# Editing a minibinder against UPF0235 protein IPM54_15470

The target is UPF0235 protein IPM54_15470, from Polyangiaceae.

Target sequence: MSQPPNSLPGEWDRLEVSERAGAVRFSVHVRPRSSRSAIIGVRDGSLDVALTSPPAEGAANDELRKLLARAFEVTRRDVNIIVGLASRSKLIEINGITPALVRELLSKAKR

Starting binder: PSYRRRYLFNQFIRQYEQAREEYRARRAARGGEAGDAEDEAEQQENQRQLQQMFEQYNRQLYEALQQQAQEQGEEPGEEEEYLYAAAAPPPP

A model of the two together, with the target as the first chain:
């Protein structure tokens, strides 16, 4: 069983992503009160994200939109929290991007 | 396996889309003005329904993770805590 080692089906391929009409949807889990704002990885099909804000507040939602807009090279207006505004688990919709580009940009954005 | 996680996510997405279509159909049949009190109440109820569906999806995912951990003899991680926290009301 010999597989090329480069680019194993990676962490980002495990993100469950739905595509509809030029937008993508995926679930995010927020880790609040972190030392920095960062995309951590994929856990159980969801994007694992650290934010500095306390949980379930408008500031945390604004911080999340900012982080995702920067990572996916879209505007904050393109990033929508369509479910879970008051929750650590959120359903995100981003306009103007494809699932393939999501995974590509995540691999570049993670430190 | 990963097929269970994908099945749950896809099932949730289908239910989400169905709920949105039903909402749009009810709103179109009502013919009311956007932004009136009845429209706002209906939007809030629709958002509450979507929230409950997403919480159910998160619970199903948690249960699937527990079954997988038991089969592999692994201790469930902190993932369970964040899924439960999704049901907490927002702070003021």
């Amino acid at each position: 069983m010999s597989q090329p080692p480069n680019s194993l089906p990676g962490e980002w391929d495990r993100l469950e992503v739905s595509e509809r009409a030029g937008a993508v949807r995926f679930s995010v889990h927020v880790r609040p009160r972190s030392s920095r704002s960062a995309i951590i990885g994929v856990r159980d099909g969801s994007l694992d994200v650290a934010l500095t804000s306390p949980p379930a507040e408008g500031a945390a939602n604004d911080e999340l939109r900012k982080l995702l807009a920067r990572a996916f090279e879209v505007t904050r207006r393109d990033v929508n929290i369509i479910v879970g505004l008051a929750s650590r688990s959120k359903l995100i919709e981003i306009n103007g991007i494809t699932p393939a580009l999501v995974r590509e940009l995540l691999s570049k954005a993670k430190r | 396996p990963s097929y269970r996680r994908r099945y749950l996510f896809n099932q949730f997405i289908r239910q989400y889309e169905q709920a949105r279509e039903e909402y749009r159909a009810r709103r179109a049949a009502r013919g009311g003005e956007a932004g009136d009190a009845e429209d706002e109440a209906e939007q809030q109820e629709n958002q509450r329904q979507l929230q409950q569906m997403f919480e159910q999806y998160n619970r199903q995912l948690y249960e699937a993770l527990q079954q997988q951990a038991q089969e592999q003899g692994e201790e469930p991680g902190e993932e369970e805590e964040y899924l439960y926290a999704a049901a907490a009301p927002p702070p003021p």

All structures and binding effects here are computed rather than measured, so they may be mistaken.

## Glutamate 17 to tyrosine, asparagine 58 to valine

Glu17, on the binder's first helix, forms salt bridges with target Arg20 and Arg25. Asn58, on the second helix, just brushes target Ser89. The variant with tyrosine and valine here is one to drop: it is predicted to bind far worse than the starting design, our baseline.

Tyr17 lies against both arginines and hydrogen-bonds to Arg25, while Val58 still only brushes Ser89. Elsewhere, some contacts appear, but binder Tyr16 loses target Arg25 and binder Phe54 loses target Ser27. These losses may contribute, though neither edit can be singled out.

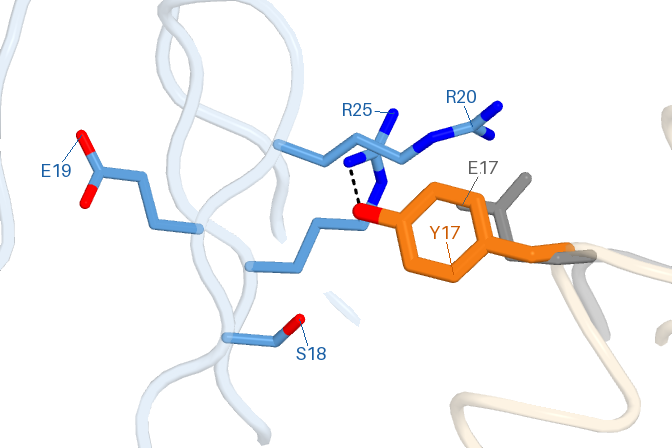
Glutamate 17 to tyrosine near target Arg20 and Arg25, with the old side chain gray, the new one orange and target residues blue. These views use one predicted model apiece and draw its polar contacts as dashes; the discussion ignores those that don't recur across predictions.

## Arginine 5 to glutamine, proline 91 to isoleucine

Binder Arg5 forms a salt bridge with target Glu16 and rests against Asp44. Pro91, in the binder's tail, has no lasting contact. Note that these edits are expected to weaken the complex greatly.

The design has no reliable modelled position on the target. Neutral glutamine plausibly suits this acidic patch less well than arginine, although the tail edit could also matter.

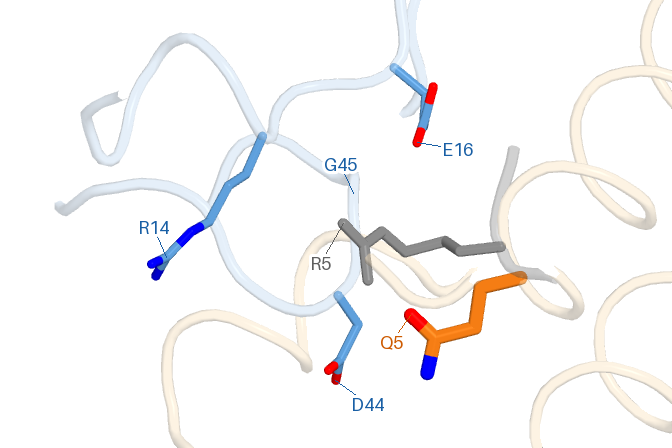
Arginine 5 to glutamine, overlaid on the baseline pose near target Glu16 and Asp44.

## Phenylalanine 9 to glutamate, glutamate 17 to proline, glutamate 79 to phenylalanine

Binder Phe9 lies across target Glu16, Val17 and Ser18. Glu17 pairs with the two target arginines, and Glu79, on the third helix, pairs with target Arg43. Adding these edits to the binder should make binding much weaker.

No dependable complex emerges. Likely liabilities include a negative charge beside target Glu16 and a proline that interrupts the first helix's backbone hydrogen bonds.

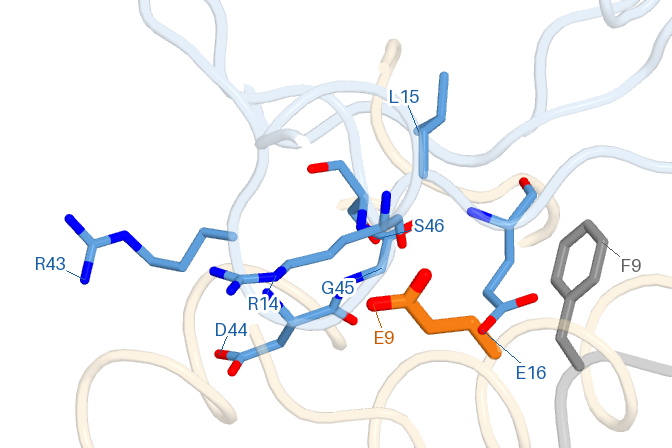
Phenylalanine 9 to glutamate, overlaid on the baseline pose with target Glu16, Arg43 and Asp44.

## Tyrosine 16 to asparagine, phenylalanine 54 to tyrosine, tyrosine 82 to serine

Binder Tyr16 touches target Arg25, Ile82, Val83 and Leu91, while Phe54 nestles among target Ser27, Val83, Ser89, Lys90 and Leu91. Binder Tyr82 has no regular partner on the target. The predicted effect of these edits on binding is strongly detrimental.

The binder's placement becomes uncertain. Two residues covering the target's hydrophobic Val83 and Leu91 turn more polar at once, which may undermine that packing.

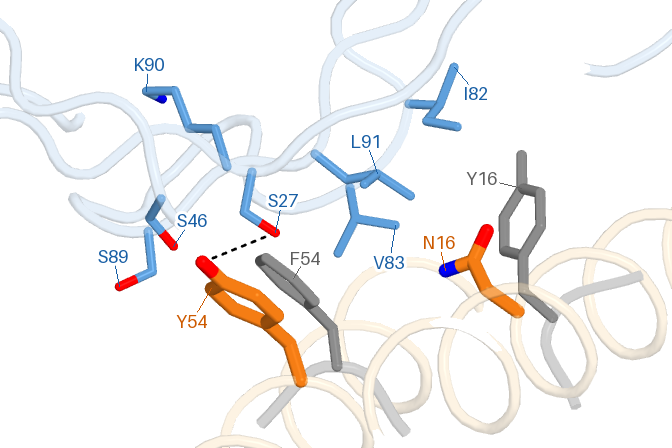
Phenylalanine 54 to tyrosine and tyrosine 16 to asparagine, beside target Val83, Ser89 and Leu91.

## Phenylalanine 12 to leucine, arginine 20 to tyrosine

Binder Phe12 leans on target Leu91, and the binder's own Arg20 sits near the like charge of target Arg25. This variant is predicted to be a much weaker binder than the baseline.

It yields no trustworthy contacts to inspect. Any relief from charge repulsion may be outweighed by poorer packing from the smaller leucine, or tyrosine may fit badly.

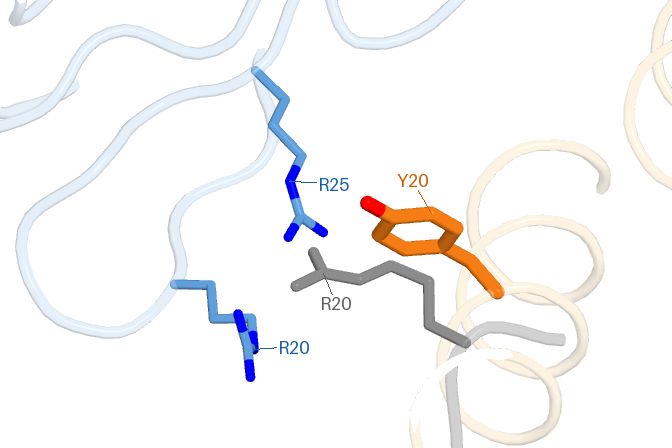
Binder arginine 20 to tyrosine, overlaid on the baseline pose near target Arg20 and Arg25.

## Phenylalanine 54 to tyrosine, leucine 61 to valine

This design adds a hydroxyl to Phe54, the ring seated by target Val83 and Leu91, and shortens Leu61, which grazes target Asp44. The variant is a discard, with far worse predicted binding.

Tyr54 hydrogen-bonds to target Ser27, Ser89 and the Lys90 backbone, and binder Asn58 also bonds to Ser89. Binder Tyr16, however, loses target Leu91. New hydrogen bonds need not help: burying a hydroxyl costs its bonds to water and may disturb nearby packing. Val61 also loses touch with the target, so either edit could be responsible.

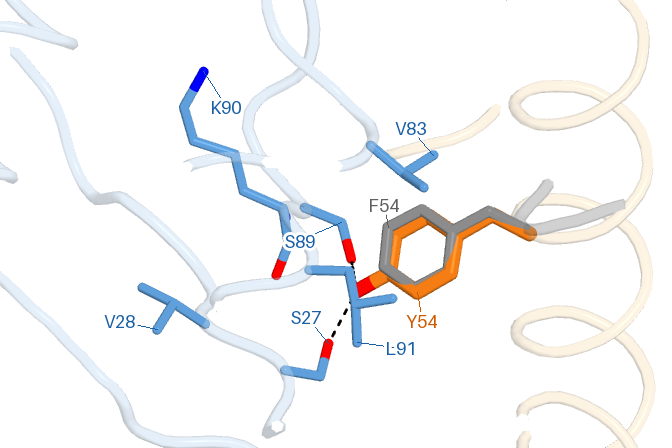
Phenylalanine 54 to tyrosine among target Ser27, Ser89, Lys90 and Leu91.

## Arginine 6 to tyrosine, glutamate 17 to lysine, glutamate 79 to glutamine

All three original residues form salt bridges: Arg6 with target Glu16, Glu17 with target Arg20 and Arg25, and Glu79 with target Arg43. These edits are expected to weaken the complex severely.

The binder cannot be placed with confidence. Removing all these charge pairs together, while putting a positive lysine beside the target's arginines, is a likely cause.

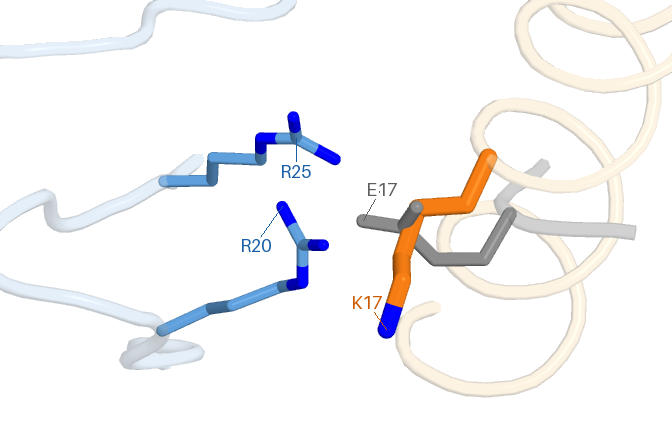
Glutamate 17 to lysine beside target Arg20 and Arg25.

## Phenylalanine 9 to tryptophan, glutamine 51 to glutamate, leucine 83 to threonine

Binder Phe9 covers target Glu16, Val17 and Ser18. Gln51 hydrogen-bonds to the backbone of target Gly84, and Leu83 skims target Ser89. Adding these edits should make binding tighter, and all three carry forward into a new baseline.

The binder shifts. Trp9 keeps the old ring's partners and also reaches target Arg25, Phe26 and Leu91. Glu51 retains the backbone bond and adds packing against target Val83, while Thr83 makes no lasting contact. The larger ring's reach across the target's strands is an appealing explanation, but its share of the gain is not isolated.

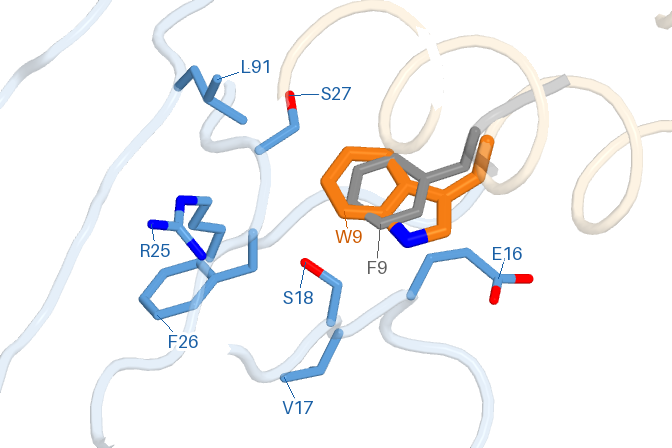
Phenylalanine 9 to tryptophan with target Glu16, Val17, Ser18, Arg25, Phe26 and Leu91.

## Phenylalanine 54 to alanine, glutamate 80 to aspartate

Here Phe54, still seated by target Val83 and Leu91, shrinks to a methyl side chain. Binder Glu80, which has no stable target contact, also shortens. The computed effect on binding is heavily unfavorable.

No convincing bound arrangement remains. The probable reason is that alanine cannot fill the ring's space, since the aspartate edit is chemically mild.

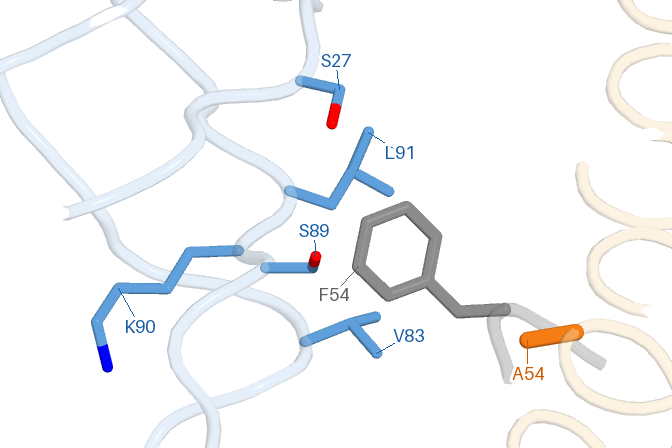
Phenylalanine 54 to alanine, overlaid on the baseline pose near target Val83, Ser89 and Leu91.

## Leucine 50 to proline, tyrosine 84 to valine

Leu50, on the second helix, lightly touches target Val83, and Tyr84 sits in a binder loop with no consistent target contact. This variant is predicted to bind about as well as the baseline, which stays unchanged.

The pose moves, with Pro50 still grazing Val83. Binder Gln47 loses its hydrogen bond to the backbone of target Ile82, but binder Arg20 also leaves the like charge of target Arg25. These changes may offset each other, though the contacts do not explain why the helix tolerates proline.

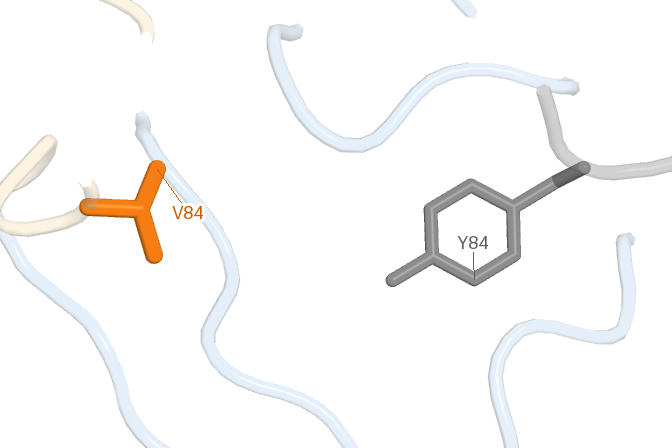
Tyrosine 84 to valine, with the old binder overlaid on the new pose and no target residue near enough to draw.

## Tryptophan 9 to tyrosine, glutamate 21 to serine, phenylalanine 54 to leucine

Binder Trp9 spans the target surface between Glu16 and Leu91, Glu21 forms a salt bridge with target Arg20, and Phe54 fills the site beside target Val83. This variant is one to leave behind, as it is modelled to bind far worse.

Its docking is unresolved. Shrinking two broadly packed side chains while removing a charge pair probably takes away too much at once.

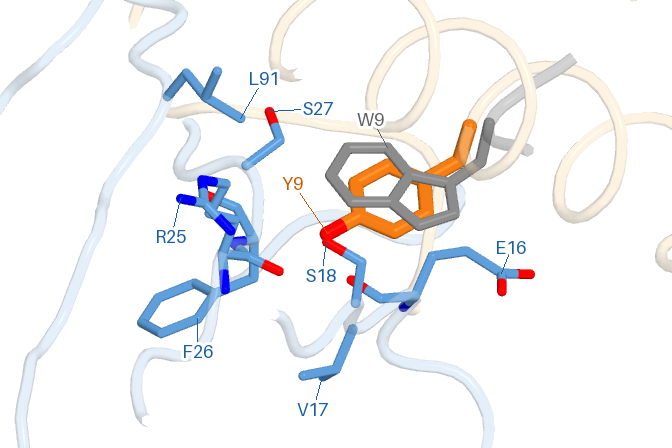
Tryptophan 9 to tyrosine, overlaid on the baseline pose near target Val17, Arg25, Phe26 and Leu91.

## Arginine 5 to lysine, phenylalanine 54 to leucine, glutamate 79 to asparagine

In this baseline, Arg5 pairs with target Glu16 and touches Asp44 and Gly45. Phe54 occupies its usual site, and Glu79 no longer contacts the target consistently. Expect these edits to weaken the modelled complex considerably.

In a shifted pose, Lys5 keeps target Asp44 but loses the salt bridge and sits near the positive target Arg14. Leu54 misses target Ser27 and Leu91, and binder Gln47 and Glu51 lose their bonds to the target backbone. Preserving charge or hydrophobicity may not be enough when shape changes.

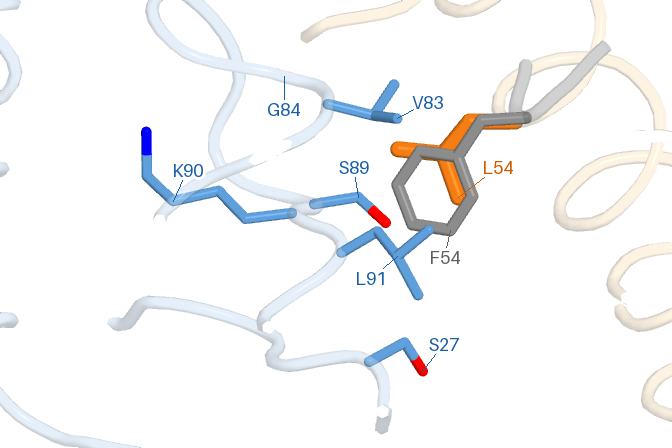
Phenylalanine 54 to leucine among target Ser27, Val83, Ser89 and Leu91.

## Phenylalanine 54 to alanine, asparagine 58 to histidine, glutamate 79 to arginine

Of these binder residues, Phe54 packs broadly against the target's strands, Asn58 only skims target Ser89, and Glu79 has no settled partner. Making these edits should leave predicted binding much weaker.

The binder moves, and Ala54 touches only target Val83. His58 packs against target Ser89, while Arg79 approaches the like charge of target Arg43. The histidine apparently cannot make up for the missing ring and possible repulsion.

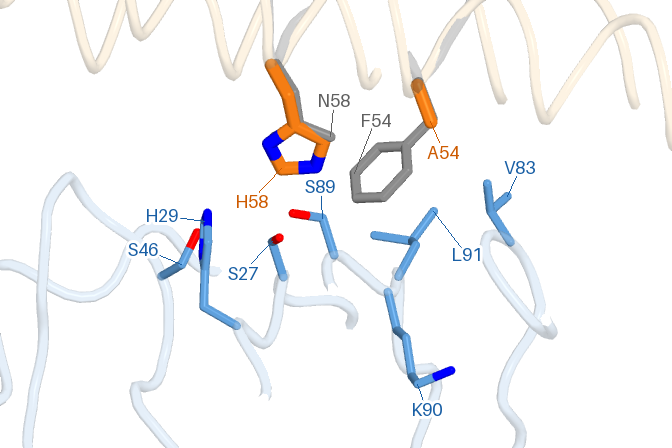
Phenylalanine 54 to alanine and asparagine 58 to histidine, near target Val83, Ser89 and Leu91.

## Arginine 6 to phenylalanine, asparagine 58 to threonine, threonine 83 to leucine

Binder Arg6 forms a salt bridge with target Glu16, and Asn58 brushes target Ser89. Thr83, which lacks a stable contact, returns to its starting identity. The predicted effect on binding is sharply detrimental.

Phe6 still touches Glu16 but cannot pair with its charge. As the pose shifts, binder Arg5 also loses its salt bridge to Glu16 and its contact with target Gly45. Contacts at positions 58 and 83 hardly change, making the lost charge pairs the likeliest cause.

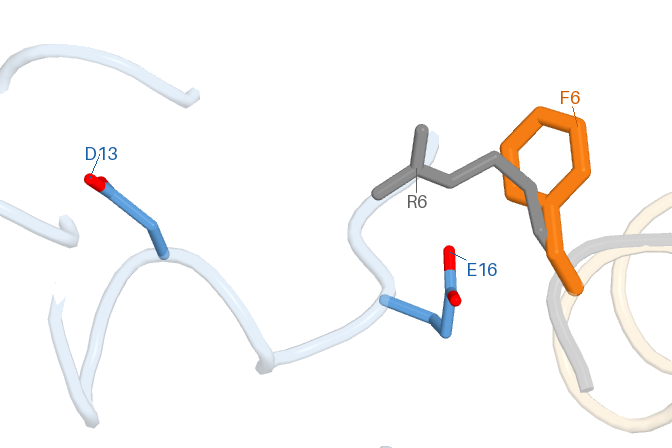
Arginine 6 to phenylalanine near target Asp13 and Glu16.

## Isoleucine 13 to methionine, glutamate 17 to tyrosine

Binder Ile13 rests on target Ser18 and Arg25. Glu17, a helical turn away, touches target Arg20 and forms a salt bridge with Arg25. This variant is predicted to be a stronger binder than the baseline, and both edits carry forward.

Met13 keeps the same partners. Tyr17 lies against both arginines and hydrogen-bonds to target Ser18 and Arg25. The same tyrosine appeared in the poorly faring first design, alongside valine 58 and without the Ser18 bond. Its value may depend on neighbors such as Trp9 and the flexible Met13, or the companion edits may account for the difference.

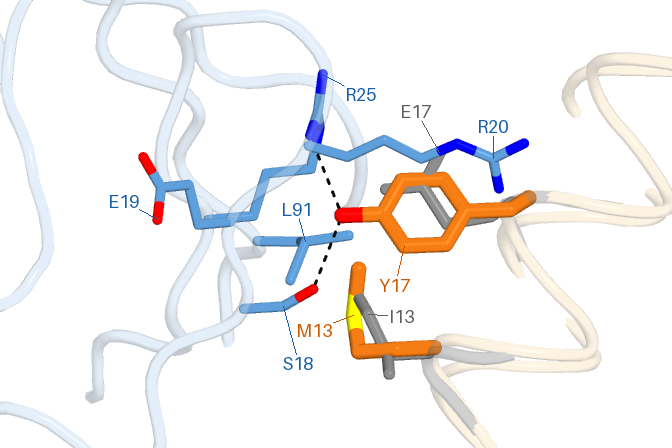
Glutamate 17 to tyrosine and isoleucine 13 to methionine, beside target Ser18, Arg20 and Arg25.

## Arginine 20 to glutamate, tyrosine 82 to lysine

Binder Arg20 now forms a salt bridge with target Glu93 while remaining near the positive target Arg25. Binder Tyr82 makes no persistent target contact. The variant brings no real predicted gain or loss, so the baseline stands.

Neither new residue engages the target steadily. Losing an attraction and a repulsion together may roughly cancel out.

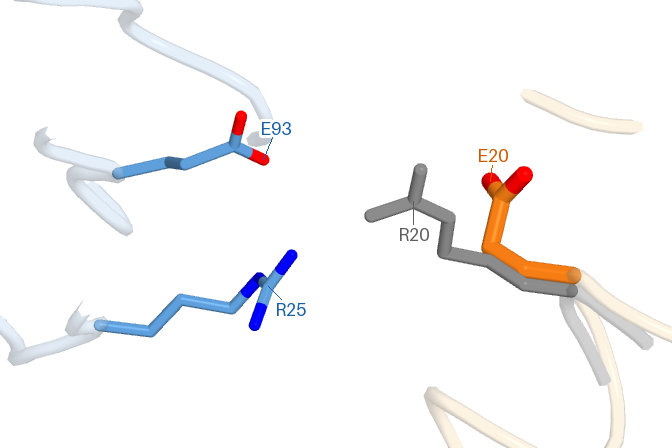
Binder arginine 20 to glutamate near target Arg25 and Glu93.

## The resulting design and what the target wants

The best design by predicted binding carries five edits: phenylalanine 9 to tryptophan, isoleucine 13 to methionine, glutamate 17 to tyrosine, glutamine 51 to glutamate and leucine 83 to threonine.

Final binder: PSYRRRYLWNQFMRQYYQAREEYRARRAARGGEAGDAEDEAEQQENQRQLEQMFEQYNRQLYEALQQQAQEQGEEPGEEEEYTYAAAAPPPP

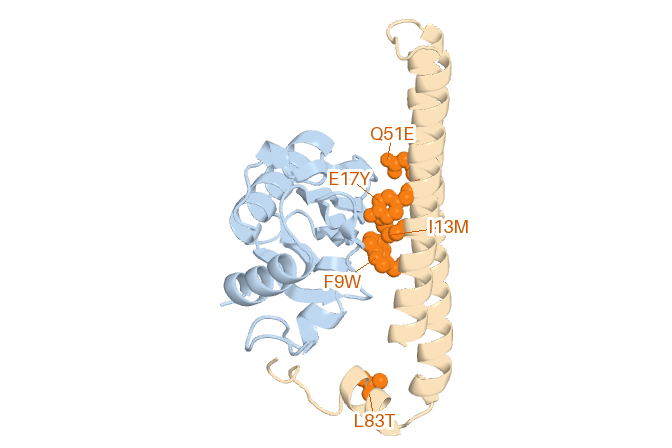
The whole final complex, with the target pale blue, the binder pale orange and side chains that differ from the start as orange spheres.

The predictions favor large, closely fitting side chains across the target's strands. Binder Trp9, Phe12, Tyr16 and Phe54 converge on target Leu91. Phenylalanine is the safest choice at 54: every design with tyrosine, leucine or alanine there fares far worse, though each also carries other edits.

Around that core, the predictions favor arginines at binder positions 5 and 6 facing target Glu16, and Met13 with Tyr17 against target Ser18 and Arg25. Binder Glu21 pairs with target Arg20, while Gln47 and Glu51 hydrogen-bond to the target backbone at Ile82 and Gly84. Binder Leu61 and Leu65 add packing against target Asp44.

The computed results argue against shrinking the core aromatics, removing the charges paired with target Glu16, or introducing positive residues beside the target's arginines. Extra hydrogen bonds are no guarantee of better predicted binding, and an edit from a losing combination can be worth revisiting with different neighbors.